A minibinder against 8-oxo-dGTP diphosphatase

A tryptophan set in a loop marks this site on 8-oxo-dGTP diphosphatase from Planctomycetota, a surface it shares with arginines, prolines and a histidine. Its intended partner is an 83-residue minibinder.

Target sequence: MSKSVRRKPSHGAVAVLVEDEKFLVIRRSRLVRAPNMLCFAGGTIEIGEQPEETIVRELKEELSLDATAVRHVFQNRTSWGTLLEWVLVERHENSQPIANPAEVSEWMWLTASELLDRHDLLPSVPDFFWAWATGQLEMPERAGTPESKWKFIKPNGRLVN

Starting binder: SEEVEELIEEIKEFLEEGIEYFKEEGASFSTYRIKQERNFLEVIVEVEEEDDDDDDDEEEVEEQLDIFLFNLRRLVNKLLALL

Modelled complex:
Amino acid sequence: MSKSVRRKPSHGAVAVLVEDEKFLVIRRSRLVRAPNMLCFAGGTIEIGEQPEETIVRELKEELSLDATAVRHVFQNRTSWGTLLEWVLVERHENSQPIANPAEVSEWMWLTASELLDRHDLLPSVPDFFWAWATGQLEMPERAGTPESKWKFIKPNGRLVN
Amino acid sequence: SEEVEELIEEIKEFLEEGIEYFKEEGASFSTYRIKQERNFLEVIVEVEEEDDDDDDDEEEVEEQLDIFLFNLRRLVNKLLALL
């Protein structure tokens, strides 16, 4: 009975990488869950990993990107039950993304407005901007200032506490 | 207006692309209907969730459908803001 636990990976980490008010965004490959959707990079937290370790590992796997985890900034739960740990990261200056096509079909740098204007998003993306605008998390100055209209985003996920 | 008609066409394209995607994944996603009248817009999507060719693929299909409906809602709300 407990062996069927494998059917519900329920704990993930999400990388928030922002430079000059633009966020690193990926398009998920056709080969993975939620195919072709835009989202932030990330993945399942493996047994024994901290979210910060997961993010460094996943950025290397998905984008060949060397990065340092700065701090955990937010936690929520998706509408389908996944617990998400949101980690602020910084890219090593000489490291550039190279998509791993098995997992990522493209990557791009977008402002929050450009990203929120898309209609091919994972729901966690608008949830992040809602959380930032409502004071649930803090971002460094390089991210800019959250827009007050984002407080009216209807969150898809839920706060954990 | 032209903006409204363009957005309605965008919504139709989004729906048609989603229907094709779900058919390729073995899910049934049967019909949609868009009806605009004086002071309201009605968008109806019928979904069949009986996909029996998998072990845990039903959970993935439900997740993908949830994401699809989430983005459809965002498009419809953009249209409603123009009306």

All structures and binding effects here are computed, and none has been measured.

The starting binder meets the target through its second helix. Binder Glu60 and Glu63 face target Arg33, while Ile67 and Phe70 rest against target Pro123 and its surroundings. Binder Asn71, Arg74 and Leu75 engage the target stretch from Leu116 to Leu121. Each round modifies the running best, initially this design.

1. Evaluated against the starting design, Phe70Met/Lys78Leu is predicted to bind far more weakly. Binder Phe70 lies against target Pro123, Pro126 and Asn156, whereas Lys78 only grazes target His119. The variant cannot be placed reliably. Aromatic rings stack well on prolines, so losing the ring is a plausible cause, though Lys78Leu may contribute.

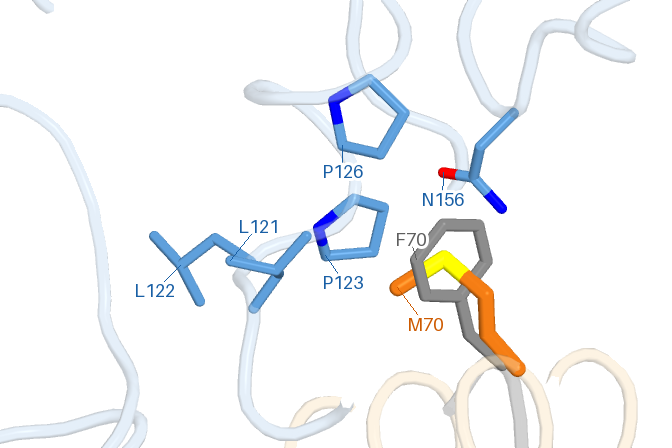
Phe70Met laid onto the earlier pose, with the old side chain gray, the new one orange and target residues, including Pro123, Pro126 and Asn156, blue. Each close-up shows one of several predicted models, with close polar atoms joined by dashes; the description keeps to bonds found in a majority of the models.

2. Glu59Tyr/Phe70Met on the binder sends predicted binding sharply down. Binder Glu59 has only marginal contact with target Arg7 and Arg33 beforehand, and no dependable arrangement emerges afterward. The recurrence of Phe70Met suggests that a flexible thioether substitutes poorly for a flat ring.

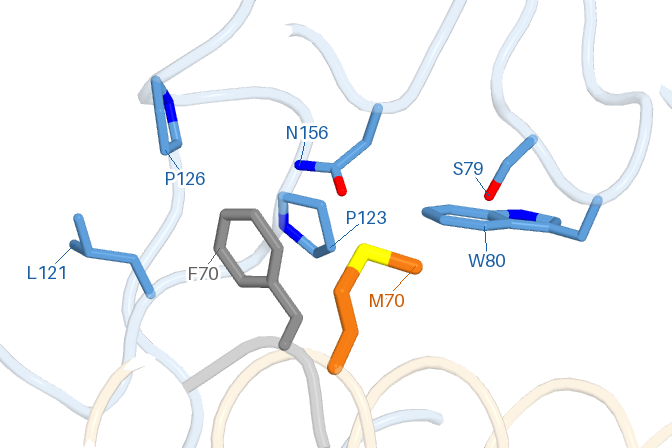
Phe70Met with target Trp80, Pro123, Pro126 and Asn156.

3. Under Ala27Ile/Arg73Gly, the modeled interface becomes stronger, and this variant becomes the running best. Neither loop position 27 nor helical position 73 holds a lasting target contact, before or after. Elsewhere, binder Phe14 gains packing against target His119 and binder Arg74 against target Pro126, while binder Asp66 loses its hydrogen bond to target Ser79. The benefit appears indirect.

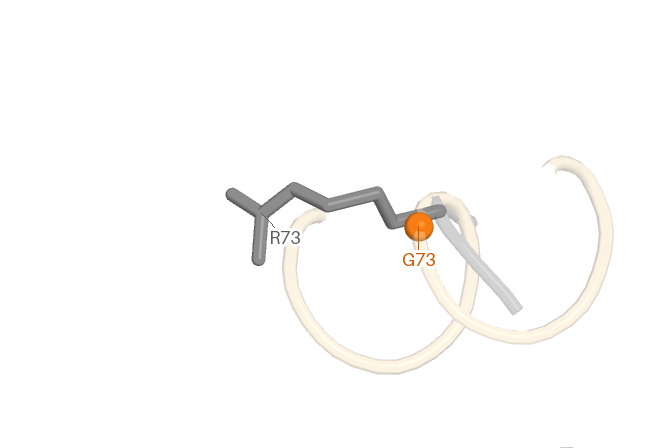
Arg73Gly, with no target residue near enough to draw.

4. Once Phe29Tyr/Asp55Glu is introduced, the binder is expected to hold the target far more loosely. Strand position 29 stays uninvolved, and the longer glutamate at loop position 55 just brushes target Arg6. The contacts do not explain so large a loss.

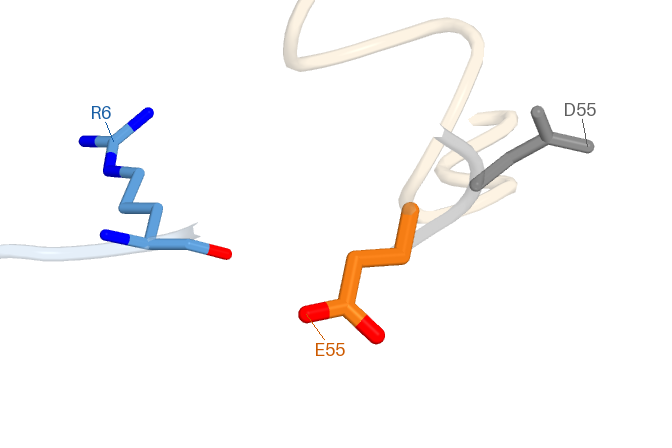
Asp55Glu near target Arg6, with the old binder laid onto the new pose.

5. The predicted effect of Phe14Tyr/Gln64Glu on binding is a large reduction. In the running best, Phe14 of the first helix leans on target His119, and Gln64 of the second on target Pro35. The variant's placement is uncertain. Either the added hydroxyl or the new charge could be costly to shield from water.

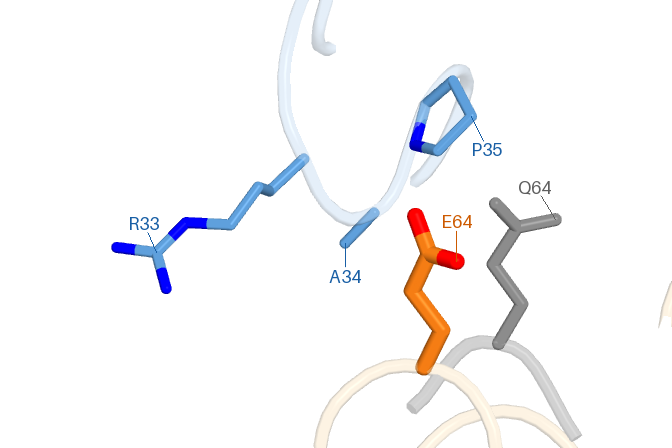
Gln64Glu beside target Arg33, Ala34 and Pro35.

6. Evaluated next, Ser30Met/Glu62Leu is predicted to bind more strongly, and both replacements are carried forward. Strand position 30 makes no steady contact in either form. Binder Leu62 lightly touches target Trp80, which the glutamate does not, and binder Glu59 loses its packing against target Arg7. A nonpolar neighbor may suit the indole, but so faint a contact is thin evidence.

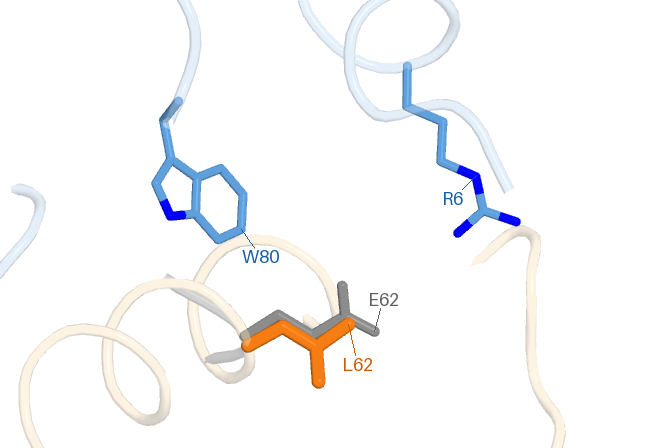
Glu62Leu with target Arg6 and Trp80.

7. Glu60Trp/Leu75His on the binder takes predicted binding far below the running best. The new side chains keep the old partners, target Arg33 and His119 respectively. Binder Gln64 gains a hydrogen bond to the target Ala34 backbone, but the packing gained in round 3 disappears. Removing an acid beside an arginine may hurt, as may making position 75 more polar.

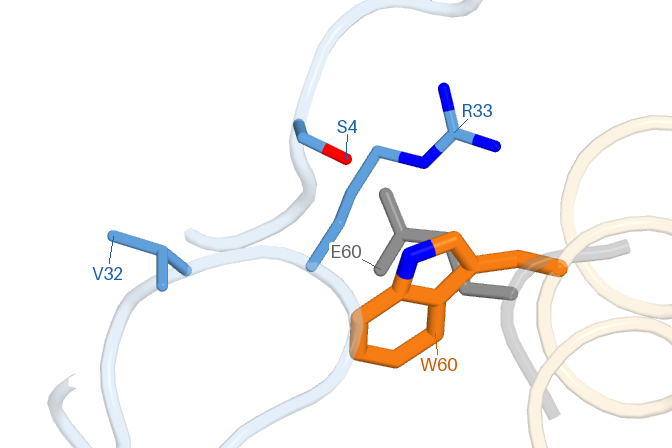
Glu60Trp with target Ser4, Val32 and Arg33.

8. Under Asn77Asp/Leu79Val, the interface is computed to become stronger, and the pair joins the running best. Both positions lie in the second helix, without persistent target contacts before or after. Binder Glu60, however, gains a salt bridge with target Arg33. Extra negative charge might suit this arginine-rich site, but neither replacement can be credited alone.

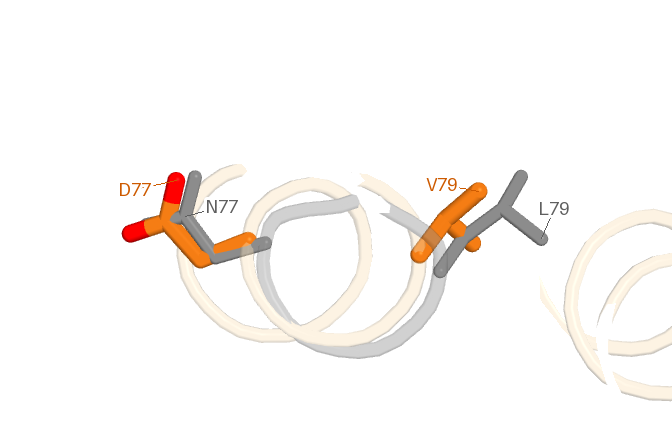
Asn77Asp/Leu79Val, with no target residue within drawing range.

9. Once Glu58Trp/Leu75His is in place, modeled binding is much looser. Binder position 58 stays free of the target, and His75 rests on target His119 as the leucine does. The salt bridge from binder Glu60 to target Arg33 is lost. A second large drop involving Leu75His hints that leucine is preferable, even though histidine preserves the contact.

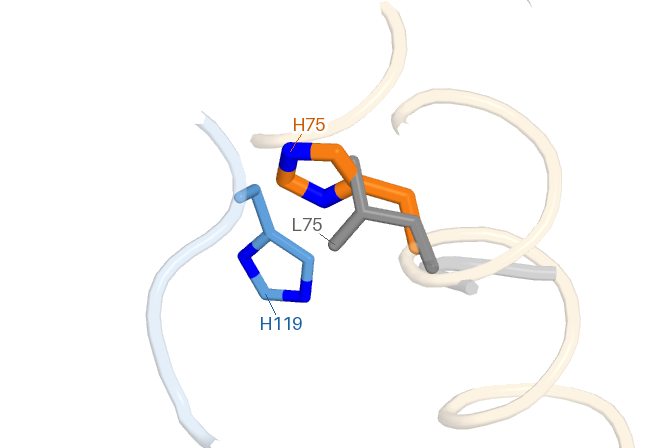
Leu75His beside target His119.

10. The effect of Glu63Met/Phe70Leu, judged against the running best, is a steep reduction in predicted binding. Binder Glu63 forms salt bridges with target Arg7 and Arg33 and lies against target Trp80, while binder Phe70 covers the target prolines. No trustworthy complex results. Lost charge pairing and lost aromatic packing are both reasonable explanations.

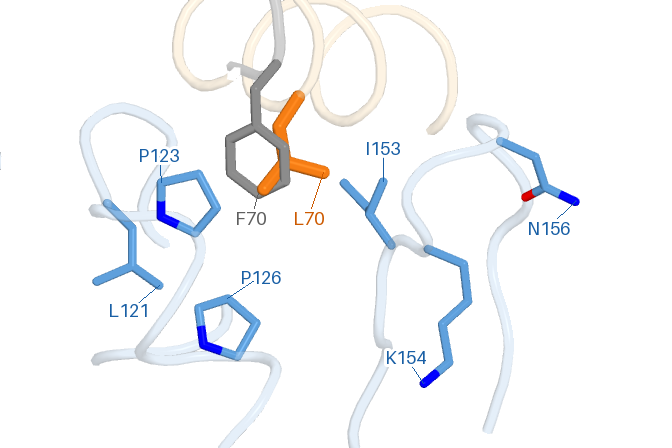
Phe70Leu with target Leu121, Pro123, Pro126 and Asn156.

11. Under Glu63Ala/Asp66Tyr, the predicted interface becomes far weaker. Binder Ala63 retains none of the glutamate's contacts. Binder Tyr66 still packs against target Trp80 but trades the aspartate's hydrogen bond there for bonds to target Ser79 and Asn156, also resting on the latter. The binder shifts, and its Lys78 forms a salt bridge with target Asp117. These gains apparently cannot replace the pairing with the arginines.

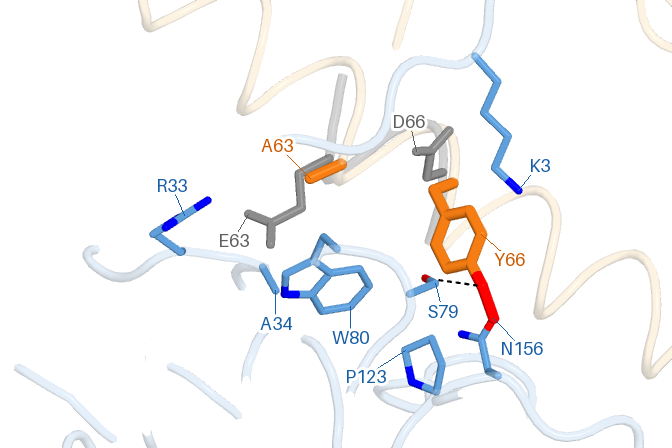
Glu63Ala/Asp66Tyr with target Arg33, Ser79, Trp80 and Asn156.

12. Once Glu49Asp/Ile67Ala is made, the binder is predicted to attach much more loosely. Binder Glu49 sits in a loop with no regular target partner, whereas Ile67 nestles against target Met37 and Pro123. The variant finds no reliable position, probably because alanine is too small to cover this hydrophobic patch.

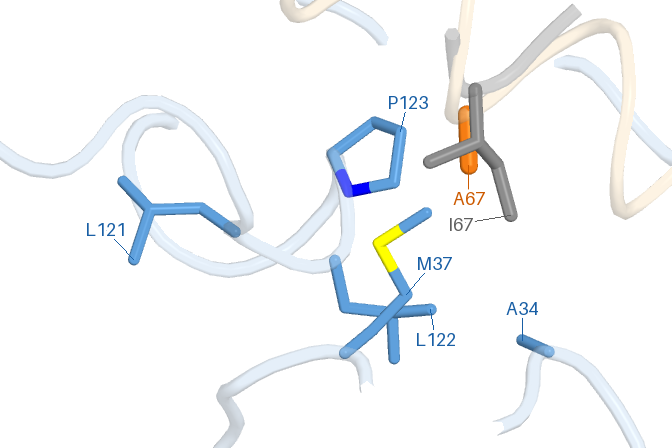
Ile67Ala with target Met37, Leu122 and Pro123.

13. Evaluated in turn, Gly18Ala/Leu80Lys is expected to bind about as strongly as the running best, which stays unchanged. These binder positions, one in each helix, have no sustained target contact in either form, which may explain their tolerance.

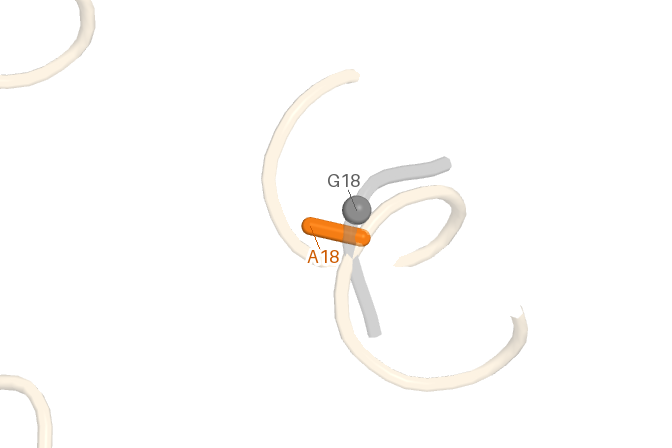
Gly18Ala, with no target residue close enough to show.

14. Glu59Met/Asn71Tyr on the binder brings computed binding steeply down. Binder Glu59 by now lies against target Val5 and Arg7 and hydrogen-bonds to the latter's backbone. Binder Asn71 fits against target His119 and Asp120 and bonds to the target Leu121 backbone. The variant's binding mode is unresolved. Methionine lacks the carboxylate, and tyrosine may be too bulky for the amide's place.

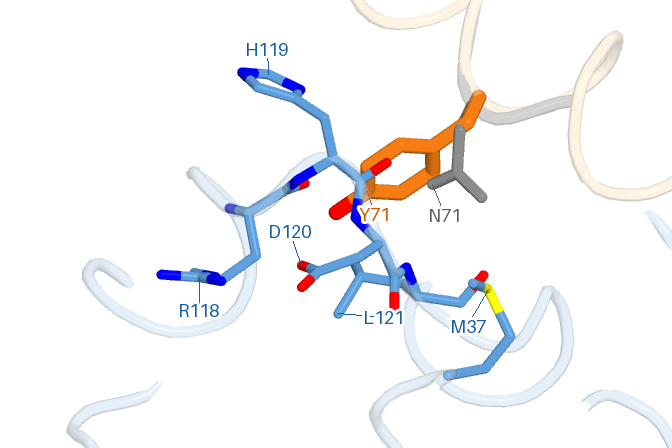
Asn71Tyr laid onto the earlier pose, with target His119, Asp120 and Leu121.

15. For Glu49Tyr/Glu63Met, the predicted effect on binding is a large reduction. Loop position 49 remains uninvolved. Binder Met63 lies against target Arg33 and Ala34 but cannot form the glutamate's salt bridges, and binder Asp66 loses its hydrogen bond to target Trp80. Binder Glu59 gains a salt bridge with target Arg7, and Glu60 a hydrogen bond to the target Ala34 backbone. Together with rounds 10 and 11, this suggests that position 63 needs its charge.

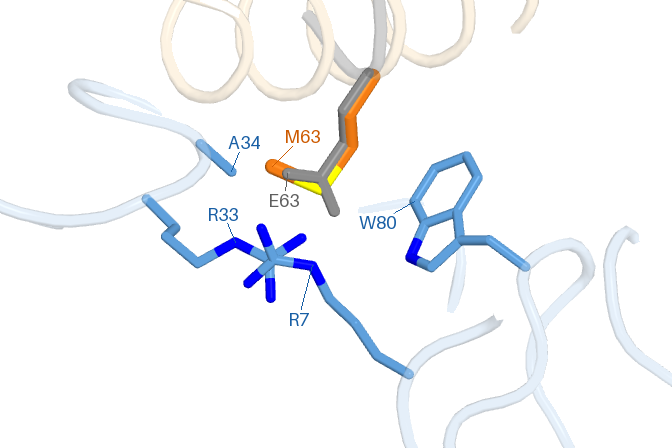
Glu63Met with target Arg7, Arg33, Ala34 and Trp80.

16. Evaluated against the running best, Glu10His/Arg74Ile is predicted to bind far more weakly. Binder Glu10, in the first helix, hydrogen-bonds to target His119. Binder Arg74 bonds to the target backbone at Leu116 and Arg118 and lies along target Pro126. The variant cannot be positioned with confidence. Isoleucine's side chain donates no hydrogen bonds, a likely handicap, although Glu10His may also matter.

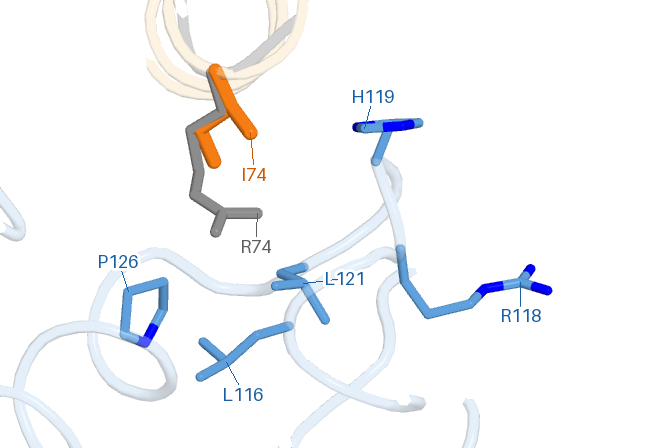
Arg74Ile laid onto the earlier pose, with target Leu116, Arg118 and Pro126.

17. Glu59Trp/Arg74Lys on the binder lowers expected binding greatly, leaving no credible bound arrangement. Lysine keeps the charge but lacks the reach and broad guanidinium group that may let arginine span the target backbone at Leu116 and Arg118. Tryptophan meanwhile removes an acid beside target Arg7, so the cause remains ambiguous.

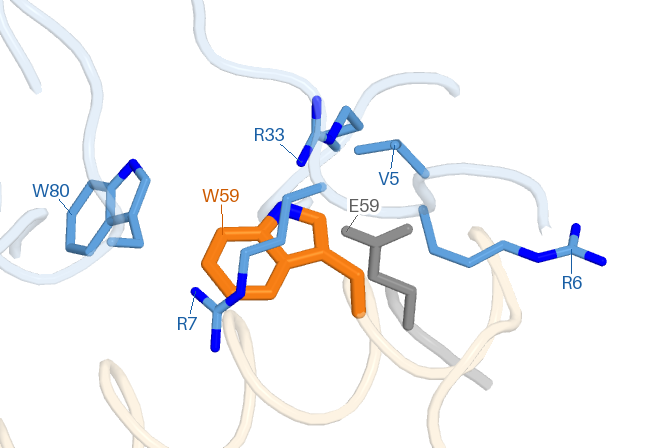
Glu59Trp with target Val5, Arg6, Arg7, Arg33 and Trp80.

18. Under Asn71Glu/Arg74Ser, the modeled interface becomes much weaker. Neither new side chain maintains target contact, and the binder sits in a different pose. The hydrogen bonds to the target backbone at Leu116, Arg118 and Leu121 vanish, suggesting that they help locate the helix.

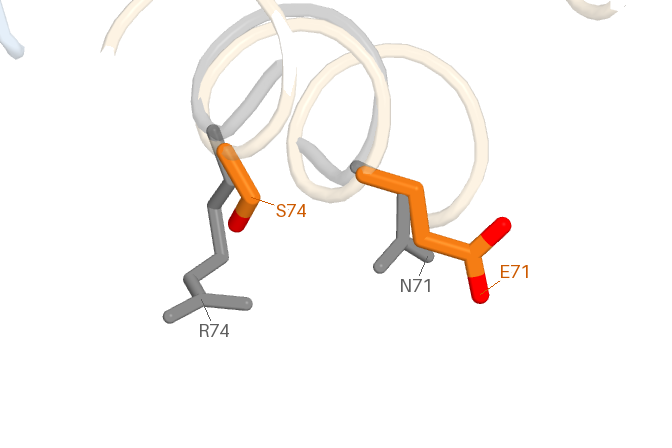
Asn71Glu/Arg74Ser, with the old binder laid onto the new pose and no target residue near enough to draw.

The best design overall comes from round 8 and carries Ala27Ile/Ser30Met/Glu62Leu/Arg73Gly/Asn77Asp/Leu79Val. It is predicted to bind far better than the start, with a confidently modeled interface.

Final binder: SEEVEELIEEIKEFLEEGIEYFKEEGISFMTYRIKQERNFLEVIVEVEEEDDDDDDDEEEVLEQLDIFLFNLGRLVDKVLALL

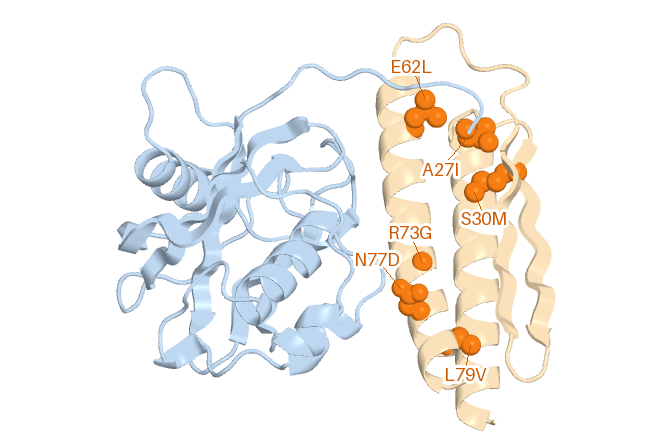
The whole final complex, with the target pale blue, the binder pale orange and side chains that differ from the start as orange spheres.

For this target, the predictions favor a helix that is acidic at one end, hydrophobic in the middle and able to donate hydrogen bonds farther along. Binder Glu59, Glu60 and especially Glu63 meet the target's Arg7 and Arg33, while Asp66 engages target Trp80 and Gln64 target Pro35. A branched Ile67 and an aromatic Phe70 cover the target patch of Met37, Pro123 and Pro126. Binder Asn71 and Arg74 bond to the target backbone, and binder Glu10, Leu75 and Lys78 surround target His119.

Because replacements come in pairs, each single-position preference is an inference. The predictions disfavor neutralizing position 63, shrinking 67, removing the ring at 70, replacing the donors at 71 and 74, or placing histidine at 75. They favor keeping this face intact and seeking gains outside it, where even conservative replacements still need checking.